# Editing a nanobody against a Bacillus PLAT domain-containing protein

The target is a PLAT domain-containing protein from Bacillus, possibly just one domain of it: MGYYVDFKTGTVKDSGTDATVTLVIQDEQNKPHRFEISDTNGNCFESGSYTSFSLHPANDLGNINTINVSHDNTGTNPGWYLEFVIIRKDGEYWSFPYSGWISQNTSLSISLEKFPLPLSSNTIIKEIPKPKEEGLS

The starting binder is a nanobody: EVQLVESGGGLVQPGGSLRLSCTASGMKYIPFIMGWYRQAPGNQRELAATINFFDRTNYADSVKGRFTISRDKNTVYLQMNSLKPEDTAVYYCHLEEFPRGSGSDEYWGQGTQVTVSS

Predicted complex (target, then binder):
Amino acid sequence: MGYYVDFKTGTVKDSGTDATVTLVIQDEQNKPHRFEISDTNGNCFESGSYTSFSLHPANDLGNINTINVSHDNTGTNPGWYLEFVIIRKDGEYWSFPYSGWISQNTSLSISLEKFPLPLSSNTIIKEIPKPKEEGLS
Amino acid sequence: EVQLVESGGGLVQPGGSLRLSCTASGMKYIPFIMGWYRQAPGNQRELAATINFFDRTNYADSVKGRFTISRDKNTVYLQMNSLKPEDTAVYYCHLEEFPRGSGSDEYWGQGTQVTVSS
Repeated sequence: MGYYVDFKTGTVKDSGTDATVTLVIQDEQNKPHRFEISDTNGNCFESGSYTSFSLHPANDLGNINTINVSHDNTGTNPGWYLEFVIIRKDGEYWSFPYSGWISQNTSLSISLEKFPLPLSSNTIIKEIPKPKEEGLS
Repeated sequence: EVQLVESGGGLVQPGGSLRLSCTASGMKYIPFIMGWYRQAPGNQRELAATINFFDRTNYADSVKGRFTISRDKNTVYLQMNSLKPEDTAVYYCHLEEFPRGSGSDEYWGQGTQVTVSS
């Protein structure tokens, strides 16, 4: 109750996927929680899409620092360019940047670390922080 | 209340350069995606380049290697080098924000004309 995940698929050609996506969230105690993301109409991960899904974990996940995103490489063009993932609960959210491929030629499973954002989406942003330059290029 | 203010367009000879800038006031949400779209006469508006909150970039094939998008806080820049007549278009600044629980909101600038002509 109250958990959602948002996926932003890239806008370049062939970024989307029809493959079945799996999300694993490590809770505050580092216990994994697995969710299969259903694509009920076959267009949830089209190029340029921003799609939200309800999650129903058995208990409160606490602070979320690490997730894993993968897909089963099914379908005609299964490679998926994922920009970022957002997990939200009751006005709080956690951001997980990637801007990369999840594909047979790269990796079908990736682990993402939380970007250090405020824990509440009600926080007014007075200065937009830049990522550390060490992680660029 | 989000407003996008563009500048930097103009007339330039083929092979020349221009730098566009766009400042977004009133932004409230992270993450976001900023970018530039362009529309030539008689054509549909098309993506040129994007940059997200994490400074990851994407480019249309037609501009790769010639255009560079960058960001400083709420200002996005498009450095356009080796300009060709086919780059002539109105260039629009674009912002996509992701408000809590409501999907995304999109905002557009008024556009700035870029003309590449001898």

The site is a face of β-strands and neighbouring loops. Target F84, I86, P97 and F115 offer a hydrophobic surface, and target K8 forms a salt bridge with binder E96. Numbering is sequential along each chain rather than by antibody convention.

Every structure and binding effect here is a computed prediction, not a measurement. Each round edits the parent, the best design so far, and is compared with it.

## Round 1

Binder R56, in CDR2, touches target S99, and R100, in CDR3, touches target S121. Do R56K and R100S impair binding?

Yes, predicted binding is impaired, so the parent stays. The variant cannot be placed reliably, leaving no contacts to explain why.

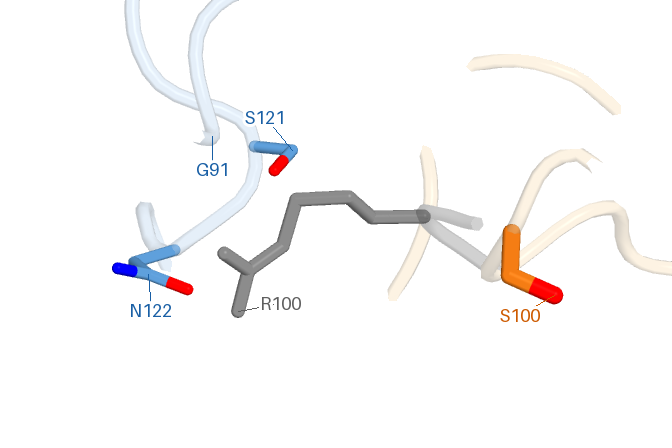
R100S overlaid on the parent's pose, with the old side chain gray, the new one orange, and target G91, S121 and N122 blue. Throughout, dashed lines are the polar contacts of just the one model drawn; some don't hold up in repeat predictions, and the text doesn't count them.

## Round 2

Binder F32, in CDR1, has no consistent target contact, while R100 meets target S121. Do F32L and R100Q help, hurt or make no difference?

They hurt predicted binding and are dropped. Placement is again uncertain. Losing R100 is common to both rounds and may contribute.

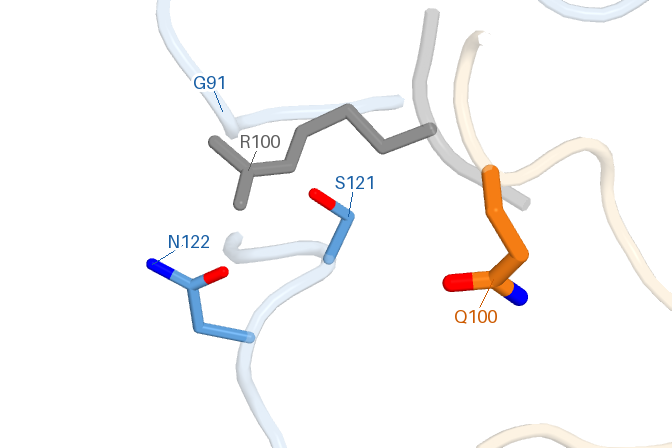
R100Q overlaid on the parent's pose, near target G91, S121 and N122.

## Round 3

Binder P31, in CDR1, rests on target F84 and I86. In CDR2, F54 covers target F84, S95, P97 and F115, and N58 grazes target V12, Y81 and E83. How do P31F, F54W and N58T affect recognition?

Predicted recognition improves greatly, and this becomes the parent. In a shifted pose, F31 lies against target I86, Y93 and S95. W54 keeps the old contacts and adds a hydrogen bond to target S95, while T58 still only grazes. The larger aromatics probably cover the hydrophobic face better, though no edit is isolated.

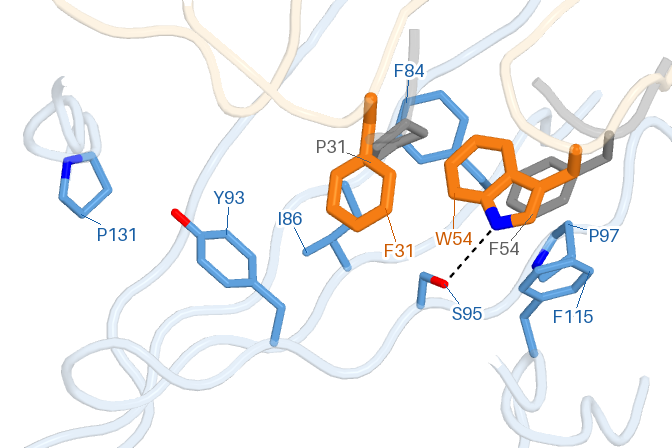
F54W and P31F with target F84, I86, Y93, S95, P97 and F115.

## Round 4

Binder I30, in CDR1, touches target T123 and I125, and W54 covers the hydrophobic face. Is it true that I30F and W54I would impair recognition?

True, predicted recognition is impaired, and the parent stays. The pose shifts and F30 reaches target F115 and L117, but I54 retains only target F115. Losing tryptophan's broad ring and hydrogen bond is a likely cost.

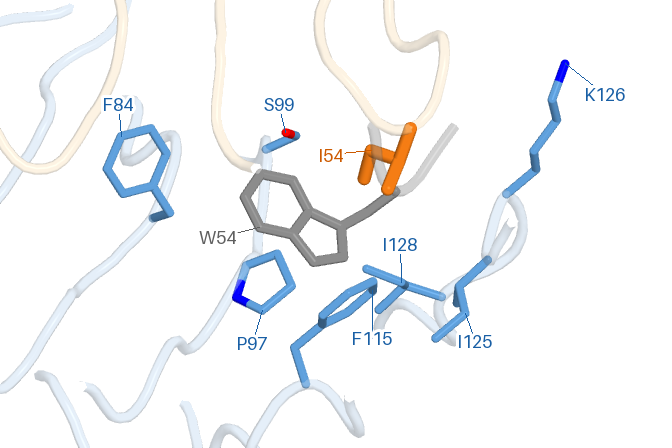
W54I with target F84, P97, S99 and F115.

## Round 5

In CDR3, binder E96 pairs with target K8, and G103 has no regular partner. Do E96Q and G103A raise, lower or preserve binding?

They raise predicted binding and are carried forward. Q96 only brushes target K8, and A103 finds no partner. However, the pose shifts: framework Y37 hydrogen-bonds to target T11, binder I33 meets target E83, and binder R100 leaves the like-charged target K8. These changes may outweigh the lost salt bridge.

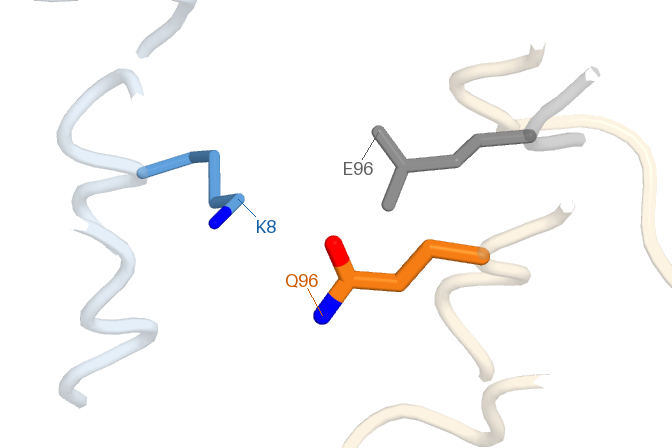
E96Q beside target K8.

## Round 6

Binder F31 contacts target I86, Y93 and S95, R100 now hydrogen-bonds to the backbone of target G91, and S102 grazes target Y50. Do F31Y, R100N and S102L make the binder stickier?

No, it is predicted to be far less sticky, so the parent stays. In a shifted pose, N100 meets target P131 and L102 meets target S52 and E134, but Y31 keeps only target I86. The new contacts probably cannot offset the poorer fit at 31.

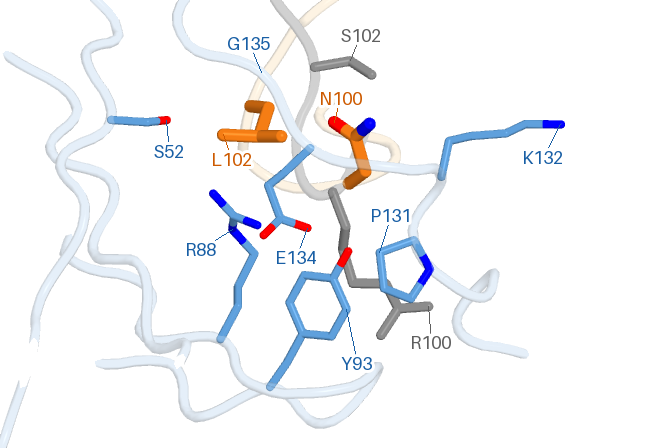
R100N and S102L with target S52, R88, P131 and E134.

## Round 7

Binder Y29 (CDR1) brushes target I125, D55 (CDR2) has no stable contact, and G101 (CDR3) grazes target R88. Do Y29W, D55G and G101S impair binding?

Yes, predicted binding is badly impaired, and the edits are dropped. W29 reaches target I128 and P129, while G55 and S101 lack partners. Framework Y37 and L47 lose target T11 and V12, which may explain the decline.

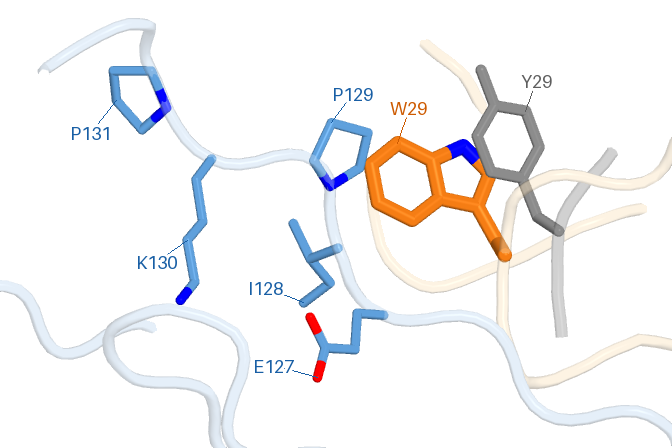
Y29W with target I128 and P129.

## Round 8

Binder I30 lightly touches target I125, as G101 does target R88. Are I30V and G101L helpful, harmful or neutral?

They are predicted to be very harmful, and the parent stays. V30 contacts target I125 and K126, and L101 touches target P129 and makes a backbone hydrogen bond with target K132. The shifted pose perhaps costs more, since binder I33, Y37 and N52 lose contacts with target E83, T11 and S99, respectively.

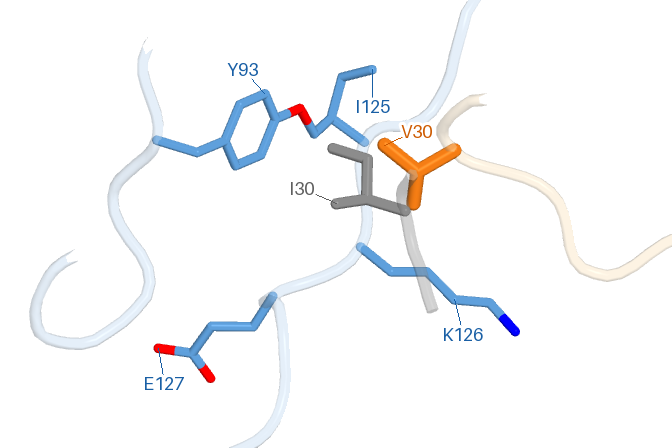
I30V with target Y93, I125 and K126.

## Round 9

Binder I33, in CDR1, touches target K8 and E83, R100 bonds to target G91, and S102 skims target Y50. What do I33F, R100A and S102A do to recognition?

Predicted recognition suffers, so the parent stays. F33 adds target F84, A100 meets target R88 and Y93, and A102 still skims target Y50. The framework again loses target T11 and V12, a plausible cause.

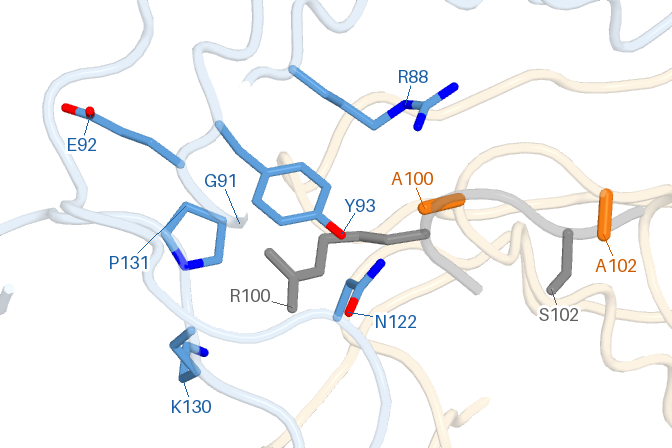
R100A and S102A with target R88, G91 and Y93.

## Round 10

Binder F98, in CDR3, nestles against target K8, Y50 and F84, D55 lacks a partner, and R100 bonds to target G91. Is it true that D55S, F98V and R100W would impair recognition?

True, predicted recognition falls sharply, and the edits are dropped. No dependable pose emerges. Valine may be too small to replace the ring, but that is conjecture.

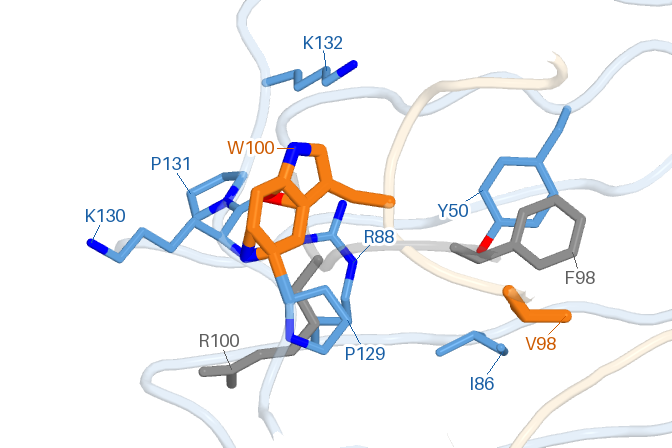
R100W and F98V with target Y50, I86, R88 and P131.

## Round 11

Binder T58 now hydrogen-bonds to target Y81 and E83, and P99, in CDR3, grazes target Y50. Do T58S and P99Y raise, lower or preserve binding?

They lower predicted binding greatly, and the parent stays. Placement is too uncertain to show why. Serine keeps a hydroxyl, so threonine's methyl group or proline's rigidity may matter.

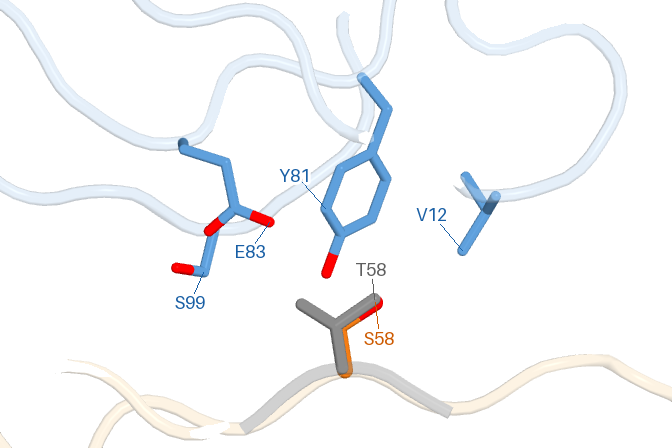
T58S overlaid on the parent's pose, near target V12, Y81 and E83.

## Round 12

Binder D55 has no lasting contact, and Q96 brushes target K8. Do D55Y and Q96E make the binder stickier?

Yes, it is predicted to be stickier and becomes the parent. The pose shifts, with Y55 hydrogen-bonding to target E127 and lying against target I128, K130 and P131. E96 restores the salt bridge to target K8, and framework R71 forms another with target E127. Engaging this loop probably helps, though the restored charge may share the credit.

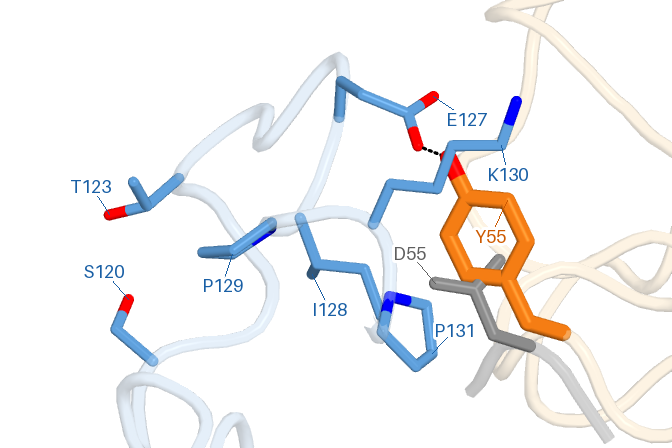
D55Y with target E127, I128, K130 and P131.

## Round 13

Binder Y55 holds the target's E127 loop, and G101 grazes target R88. Do Y55W and G101D impair binding?

Yes, predicted binding is severely impaired, so the parent stays. W55 keeps target K130 and P131 but loses target E127 and I128, and D101 lacks a partner. The shifted pose also sheds framework contacts. Tryptophan may be unable to replace tyrosine's hydrogen bond here.

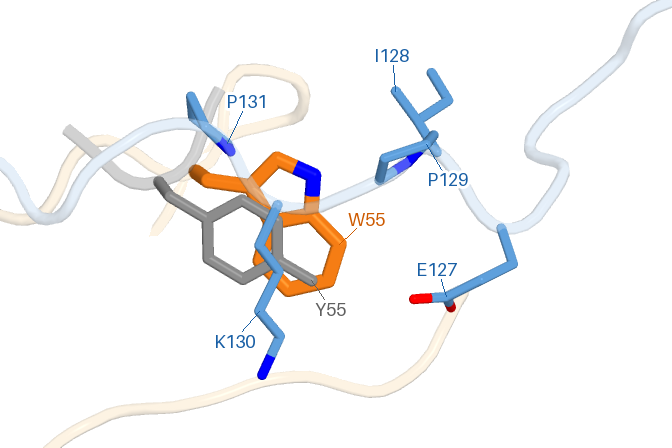
Y55W with target E127, I128, K130 and P131.

## Round 14

Binder T58 bonds to target Y81 and E83, and F98 contacts target K8, Y50 and F84. Do T58K and F98K help, hurt or change nothing?

They hurt predicted binding badly and are dropped. Without a trustworthy pose, the cause is speculative: lysine may be too long at 58, or repel target K8 from 98.

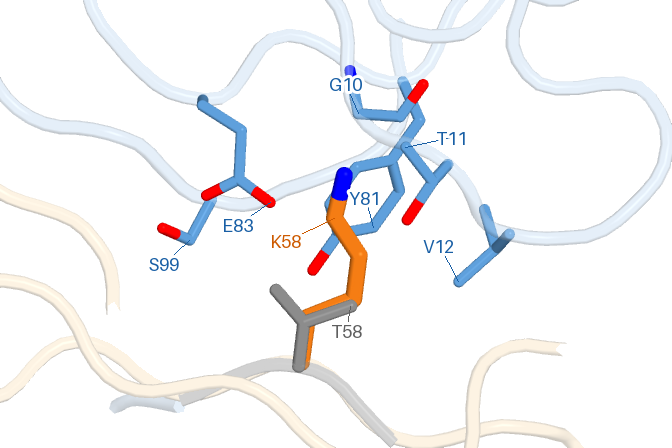
T58K overlaid on the parent's pose, near target V12, Y81 and E83.

## Round 15

Binder F31 touches target I86, Y93, S95 and L117, and Y55 holds the target's E127 loop. How do F31T and Y55W affect recognition?

Predicted recognition suffers greatly, and the parent stays. No reliable contacts can be read. Threonine offers less hydrophobic surface, and Y55W recurs from round 13, so either could contribute.

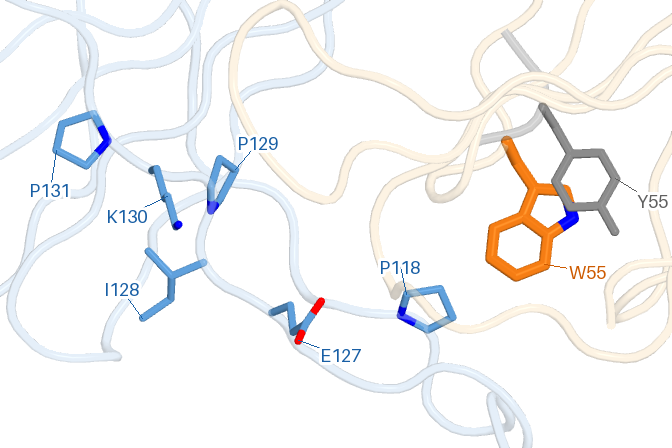
Y55W with target P118 and the loop from E127 to P131.

## Round 16

Binder I30 skims target Y93 and I125, F31 covers the patch around target I86, and F98 touches target K8, Y50 and F84. Is it true that I30V, F31W and F98Y would impair recognition?

True, predicted recognition is far worse, and the parent stays. V30 meets target I125, and Y98 adds a hydrogen bond to target K8. W31 trades target S95 and L117 for target L119 and I125. These contacts do not readily explain so large a drop.

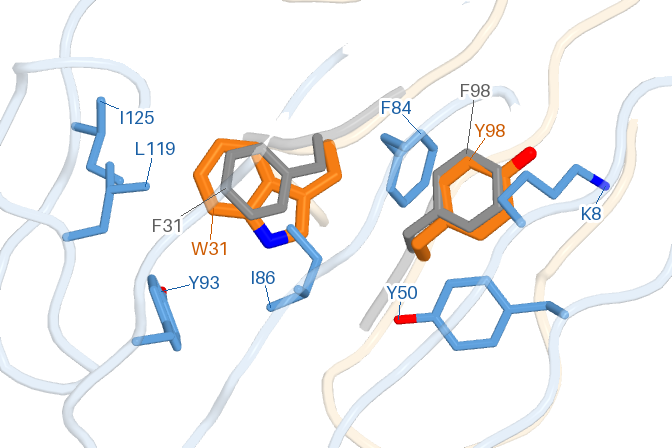
F31W and F98Y with target K8, Y50, F84, I86, Y93, L119 and I125.

## Round 17

Binder W54 covers the hydrophobic face and bonds to target S95, while Y55 holds the target's E127 loop. Do W54F and Y55D raise, lower or preserve binding?

They lower predicted binding greatly and are dropped. F54 keeps the surface contacts without the hydrogen bond, and D55 only grazes target S120 and N122. The pose shifts, and binder R71 loses its salt bridge. Releasing the loop probably contributes.

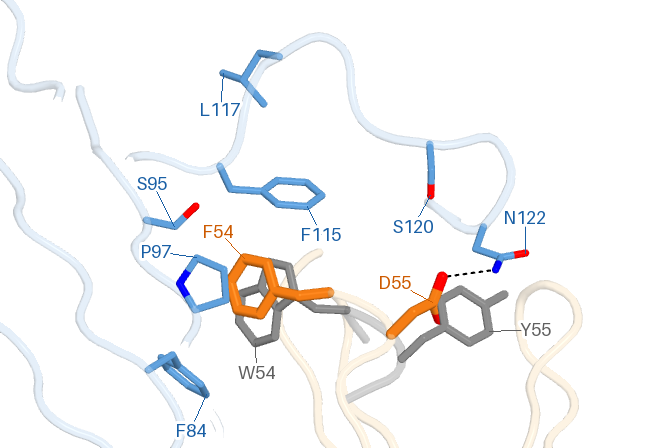
W54F and Y55D with target F84, S95, P97, F115, S120 and N122.

## What the target wants

The best design comes from round 12 and carries P31F, F54W, D55Y, N58T and G103A. It is predicted to bind far better than the start, with a confidently modelled interface: EVQLVESGGGLVQPGGSLRLSCTASGMKYIFFIMGWYRQAPGNQRELAATINFWYRTTYADSVKGRFTISRDKNTVYLQMNSLKPEDTAVYYCHLEEFPRGSASDEYWGQGTQVTVSS

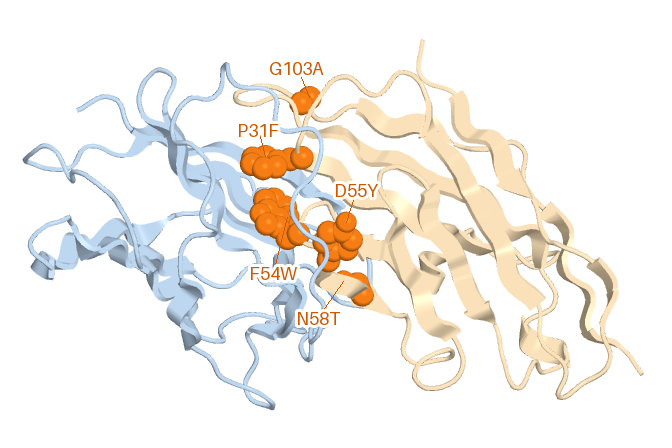
The final complex, with the target pale blue, the binder pale orange, and side chains that differ from the start as orange spheres.

The predictions favor aromatics across the target's strands: phenylalanine at binder 31 and 98, and tryptophan at 54, where it also hydrogen-bonds to target S95. Around these, they favor tyrosine at 55 and arginine at 71 for the target's E127 loop, and threonine at 58 for target Y81 and E83. Glutamate at 96 complements target K8, although round 5 improves without it.

Because edits always come in groups, these preferences are inferences. The predictions disfavor replacing binder R100 or G101, swapping the key aromatics even for similar rings, and gaining new contacts at the expense of the framework's hold on target T11 and V12.